The target is an RNA-binding protein from Betaproteobacteria.

Target sequence: MEQTRIDKWLWSARFFKTRQIAIDAINAGRVYVNDERVKPAKTVKVGDAILVRKPPYEWCIVVTSVAEKRVAAKIAQTFYTETQDSLAARESLRKELKDLPPPVFPGRPTKKDRRVIDKFIAGQYNHDDALD

Starting minibinder sequence: MTEYEKLEKEYNRLGKKVAKALEEKDSDKKSRKLNKISDPVEKAMKALARILAAGEGDPELFENLGYMYFQMMLVVVRNIEKEEEADAAADQ

The predicted pose of the binder on its target:
Amino acid sequence: MEQTRIDKWLWSARFFKTRQIAIDAINAGRVYVNDERVKPAKTVKVGDAILVRKPPYEWCIVVTSVAEKRVAAKIAQTFYTETQDSLAARESLRKELKDLPPPVFPGRPTKKDRRVIDKFIAGQYNHDDALD
Amino acid sequence: MTEYEKLEKEYNRLGKKVAKALEEKDSDKKSRKLNKISDPVEKAMKALARILAAGEGDPELFENLGYMYFQMMLVVVRNIEKEEEADAAADQ
Repeated sequence: MEQTRIDKWLWSARFFKTRQIAIDAINAGRVYVNDERVKPAKTVKVGDAILVRKPPYEWCIVVTSVAEKRVAAKIAQTFYTETQDSLAARESLRKELKDLPPPVFPGRPTKKDRRVIDKFIAGQYNHDDALD
Repeated sequence: MTEYEKLEKEYNRLGKKVAKALEEKDSDKKSRKLNKISDPVEKAMKALARILAAGEGDPELFENLGYMYFQMMLVVVRNIEKEEEADAAADQ
């Protein structure tokens, strides 16, 4: 019978660099287990659905292995299965951001950059609504 | 003070927080600070969208908040990608 604290599991699965960072993210409401906001001590088991928000990215995953040790990224990826919709949304966003100009701080984007940025922001606020 | 005027003050407050977060030299720490700031920026944008839909306020404030959010997220995304590349290299 195997269960692991969600804060430890997220660290083991390499969603967060340290366990304390995972705890902070959970307390900030960036982690849901089975559609409910949780505390760091909440335990997870195989079959649990987890939503992890690391804005602008989100992962929707299902636990496939209970882990208590931090391992290499290749092995950590075997601890969960990401849903097809989650993976597709993340990869689409990654492609859109890949070719954008470097951030401009402090200051404002150029008019040319503004058009690209406006498209990106509109995409963020149109959500998953497929009827667009 | 109107809700719109409160959001104008919030925009200025958040801009100062972003500027201070950008002074952080450690890229991981910088990203975490920006990520924490993103929550109130998102909340302000949602509140402002409701006000603008009611026919009040200036849409330029929404555009400014959106640019702030986008630029913050780009810094955060670049750091996430850098960490993923480092993880992949370590596994080789």

All structures and changes in binding described here are computed, not measured.

Problem: The starting design is the first template. In its helix 3, L74 rests against the target's L97 and P103, and I80 against the target's Y57. What do L74->I and I80->S do together?

Solution: They are expected to reduce affinity sharply, and the complex can no longer be modelled reliably. Lost nonpolar contact is a plausible cause, though neither mutation can be singled out.

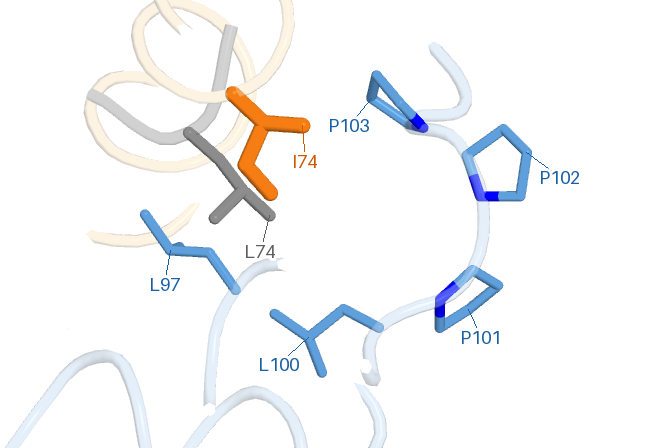
L74->I beside the target's L97, L100 and P103, with the old side chain gray, the new one orange and target residues blue. These views use one predicted model apiece and draw its polar contacts as dashes; the text counts only contacts that most of the models share.

Problem: The binder's loop residue D91 touches the target's A72 and A73 and hydrogen-bonds to the backbone of A73 and K74. How does D91->R fare?

Solution: It is computed to be unfavorable, with no dependable binding arrangement. Arginine probably cannot replace aspartate as an acceptor for backbone NH groups.

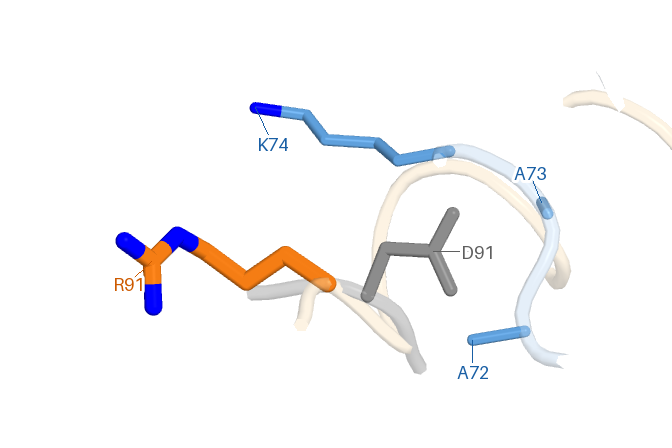
D91->R beside the target's A72, A73 and K74.

Problem: E81, in binder helix 3, only grazes the target's Y57 and R94. What follows from E81->D?

Solution: The mutation is expected to enhance affinity, and it enters the template. D81 lies against both residues, hydrogen-bonding to Y57 and forming a salt bridge with R94. The shorter side chain seems to position the same charge better.

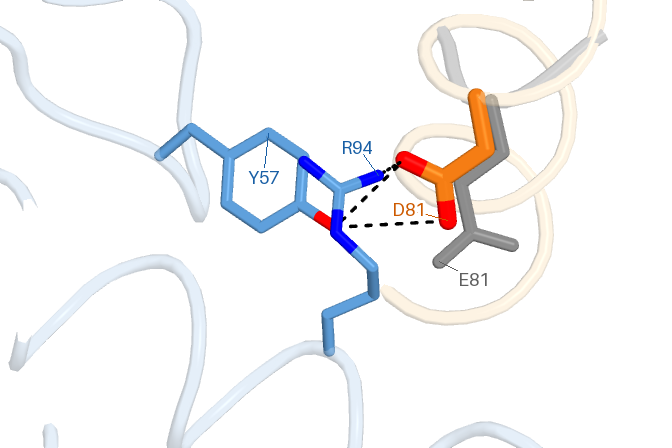
E81->D with the target's Y57 and R94.

Problem: N12, in binder helix 1, has no lasting contact with the target, while L74 meets the target's L97 and P103. What comes of N12->D with L74->K?

Solution: The pair is computed to be unfavorable. D12 stays out of contact. K74 touches the target's L100 and hydrogen-bonds to the backbone of L100 and P101, but the binder's R78 loses its own backbone bonds. Lysine may compete with that arginine.

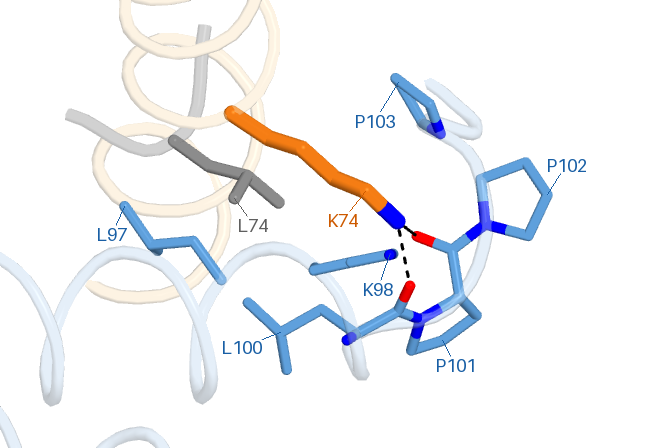
L74->K among the target's L97, L100, P101 and P103.

Problem: What if L74->K is made alone, at the same site beside the target's L97 and P103?

Solution: A large loss of affinity is predicted. K74 again reaches the target's L100 and P101, and the binder's R78 again loses its bonds, suggesting that this site suits leucine better than a charge. The contacts do not explain the milder loss with N12->D present.

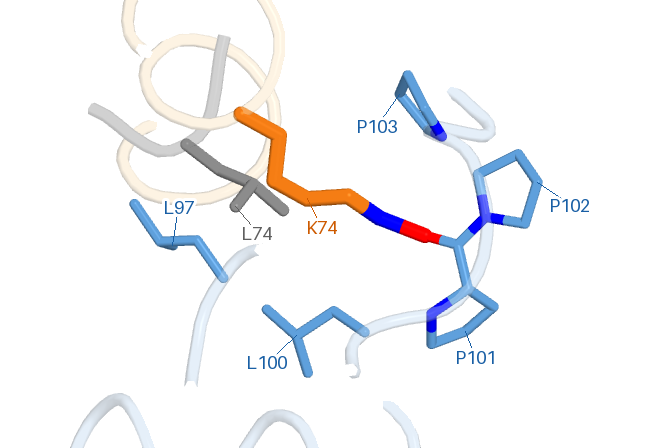
L74->K near the target's L97, L100, P101 and P103.

Problem: In binder helix 2, R32 leans on the target's I21, and N35 makes a backbone hydrogen bond with the target's R30. What is the effect of R32->D and N35->M?

Solution: Affinity is expected to fall. D32 holds no contact and M35 merely brushes R30. Either lost interaction could be responsible.

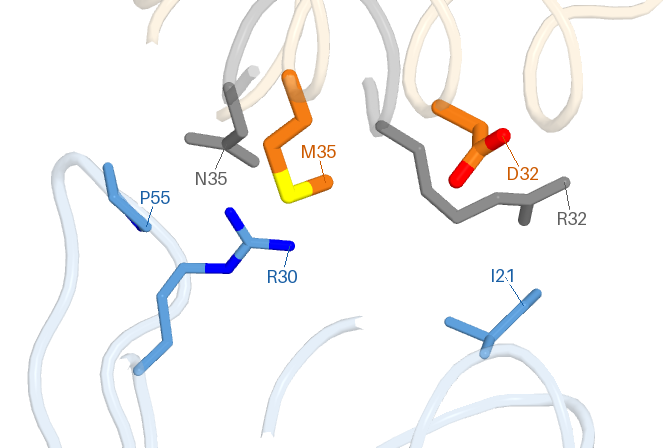
N35->M and R32->D with the target's I21, R30 and P55.

Problem: F70, in binder helix 3, nestles among the target's L100, I117 and F120. How does F70->K compare?

Solution: It is computed to be unfavorable. K70 touches the target's L97, L100 and I117 but misses F120, and the binder's M73 loses F120 too. A flexible, charged chain probably fills this oily site less well than a ring.

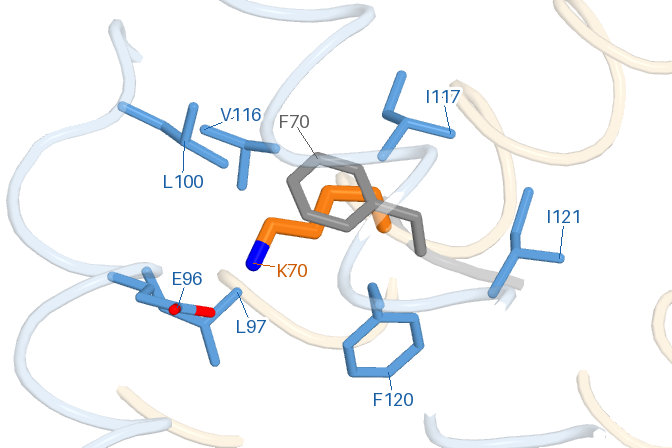
F70->K amid the target's L97, L100, I117 and F120.

Problem: The binder's N35 hydrogen-bonds with the target's R30, and E83, in helix 3, forms a salt bridge with the target's K17. What happens with N35->Y and E83->W?

Solution: This round is expected to reduce affinity. The binder shifts, with Y35 hydrogen-bonding to the target's K54 and W83 lying against the target's K17 and I21. The new contacts apparently do not repay the lost ones, including salt bridges to K17 and the target's R108.

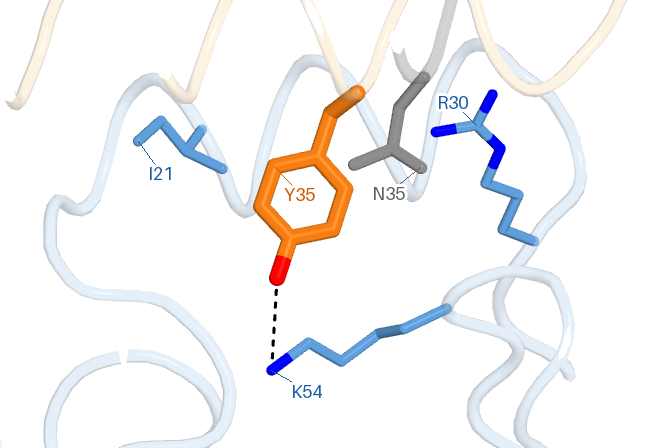
N35->Y with the target's I21, R30 and K54, the old binder laid onto the new pose.

Problem: L22, in binder helix 1, touches the target's F105, while K43, in helix 2, has no regular partner on the target. What do L22->A and K43->E bring?

Solution: The pair is computed to be roughly neutral, and the template is unchanged. Neither new residue engages the target. The binder's Y11 now meets F105, perhaps making up for the leucine.

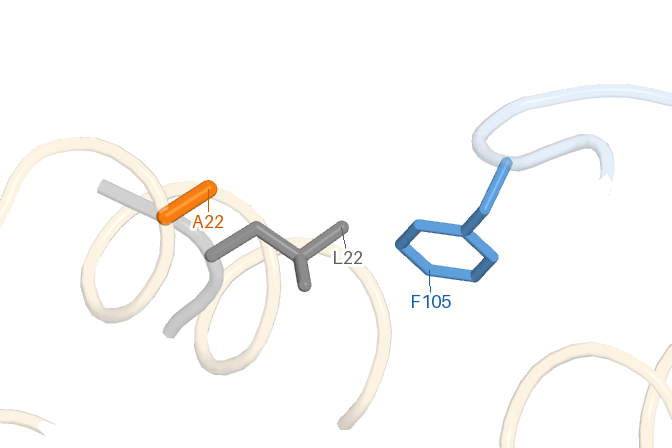
L22->A beside the target's F105.

Problem: D39, in binder helix 2, forms a salt bridge with the target's R30. R78, in helix 3, hydrogen-bonds to the backbone of the target's L97 and L100. How do D39->W and R78->W fare?

Solution: They are computed to be strongly unfavorable, leaving the binder's placement uncertain. Tryptophan is unlikely to reproduce either polar interaction, but the two effects cannot be separated.

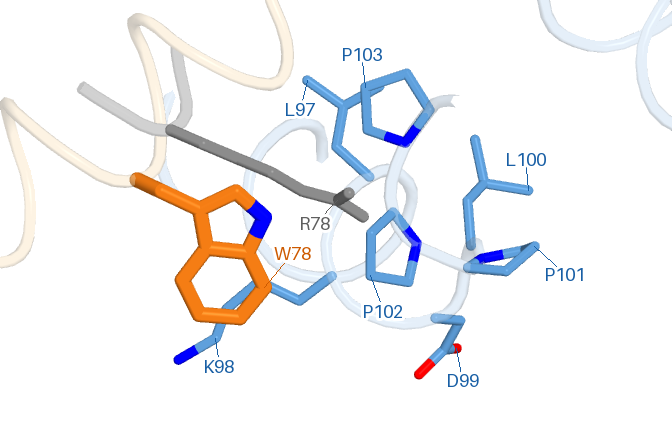
R78->W near the target's L97 and L100.

Problem: M73, in binder helix 3, contacts the target's P55, P56 and F120. What does M73->Q do?

Solution: It is expected to reduce affinity. Q73 keeps only P56, and the binder's K46 parts from the target's Y125. An amide is probably too polar for these rings.

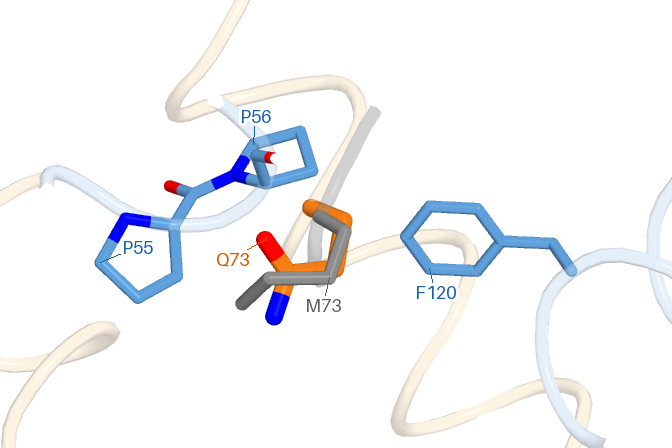
M73->Q with the target's P55, P56 and F120.

Problem: D28, in binder helix 2, pairs with the target's K17, and R78 bonds to the target's backbone at L97 and L100. What results from D28->S with R78->F?

Solution: Predicted affinity drops steeply, and no trustworthy complex emerges. Serine lacks the charge for a salt bridge and phenylalanine's ring cannot donate hydrogen bonds, so both may contribute.

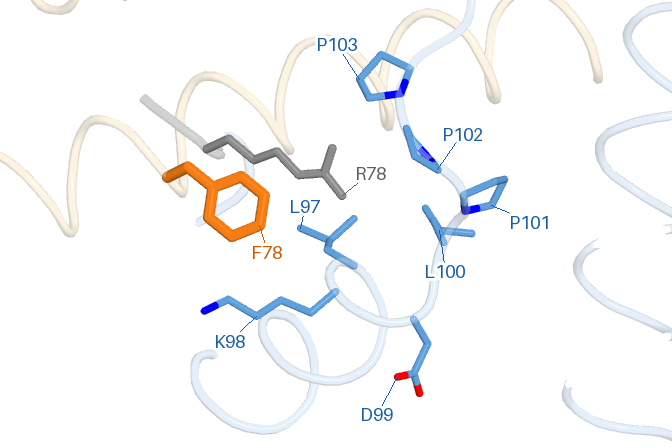
R78->F near the target's L97 and L100.

Problem: In binder helix 3, Q71 lies against the target's P103 and F105, and D81 engages the target's Y57 and R94. What about Q71->G and D81->P?

Solution: The combination is computed to be highly unfavorable, with no reliable binding arrangement. Besides removing contacting side chains, glycine and proline may both destabilize the helix.

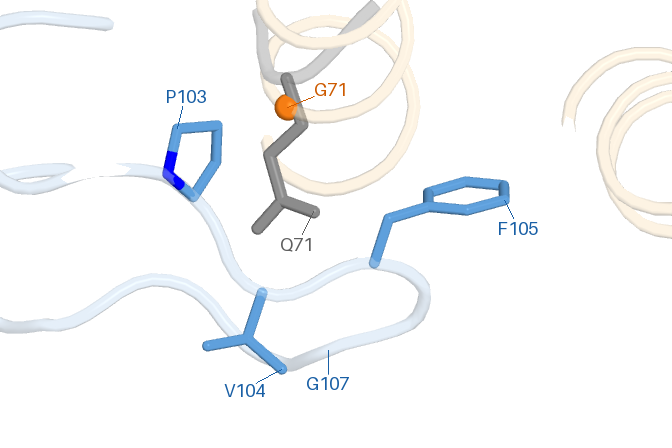
Q71->G beside the target's P103, V104 and F105.

Problem: The binder's R78 bonds to the backbone of the target's L97 and L100. What does R78->I do by itself?

Solution: It is expected to reduce affinity greatly. I78 makes no lasting contact. Arginine likely serves the carbonyls exposed where the target's helix ends, a role that isoleucine, phenylalanine and tryptophan are all poorly equipped for.

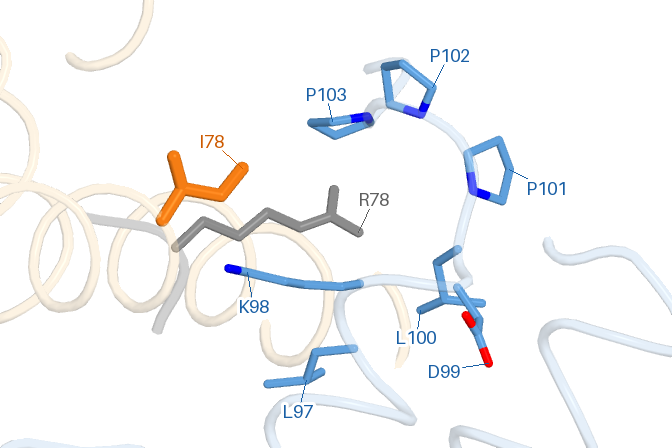
R78->I near the target's L97 and L100.

Problem: V77, in binder helix 3, sits against the target's P56, Y57 and L97. How does V77->P turn out?

Solution: It is computed to be very unfavorable. P77 keeps P56 and Y57 but loses L97, while the binder's I80 contact and D81 hydrogen bond with Y57 disappear. Proline probably distorts the next helical turn.

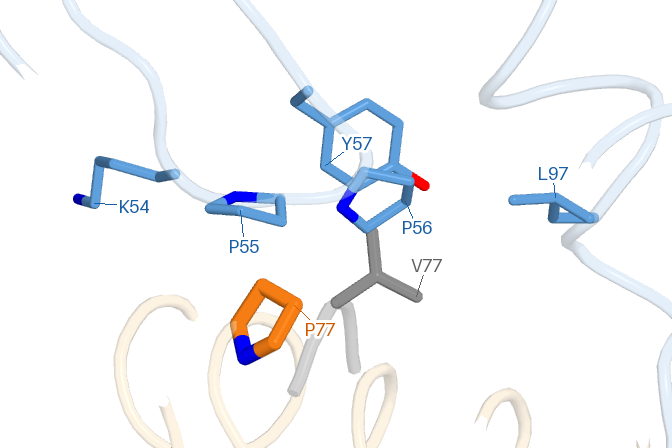
V77->P with the target's P56, Y57 and L97.

Problem: In binder helix 3, N64 has no consistent target contact, and Y67 rests on the target's P109 and I117. What follows from N64->E and Y67->E?

Solution: The pair is expected to enhance affinity greatly, and both mutations enter the template. The binder shifts, E64 forms a salt bridge with the target's R108, and E67 adds the target's R114 to the contacts tyrosine made. Acidic residues plausibly complement this arginine-rich stretch, though neither mutation is tested alone.

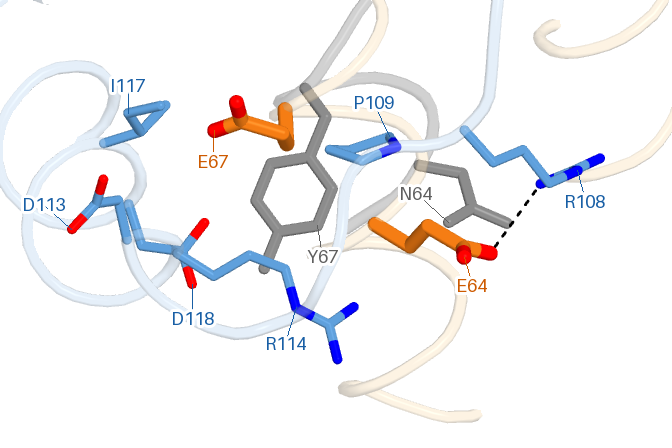
Y67->E and N64->E with the target's R108, P109, R114 and I117.

The best design carries E81->D, N64->E and Y67->E. Its interface is modelled with confidence, and its predicted affinity is far above that of the start.

Final sequence: MTEYEKLEKEYNRLGKKVAKALEEKDSDKKSRKLNKISDPVEKAMKALARILAAGEGDPELFEELGEMYFQMMLVVVRNIDKEEEADAAADQ

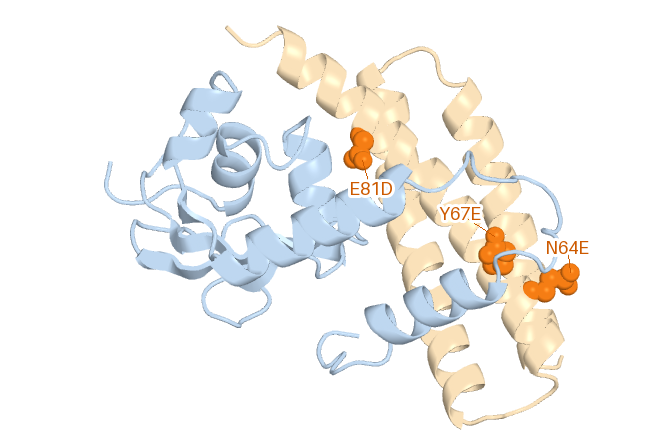
The final complex, with the target pale blue, the binder pale orange and side chains that differ from the start as orange spheres.

For this target, the predictions favor a binder whose helix 3 presents a nonpolar face, with aromatic F70 and aliphatic M73, L74 and V77 covering the target's P56, L97, L100, P103, I117 and F120. Beside them, the binder's R78 supplies hydrogen bonds to the target's backbone at L97 and L100.

Around that core, the predictions favor acids: glutamates at binder positions 64 and 67, taken together, near the target's R108 and R114, and aspartate over arginine at 91. Aspartate is also preferred to glutamate at 81, although neither 81 nor 91 shows a steady contact in the final model. The binder's D28 and D39 keep salt bridges to the target's K17 and R30, but their separate worth is untested. The changes to avoid, by these predictions, are charged or polar side chains in the nonpolar core, hydrophobic replacements for R78, and proline within helix 3.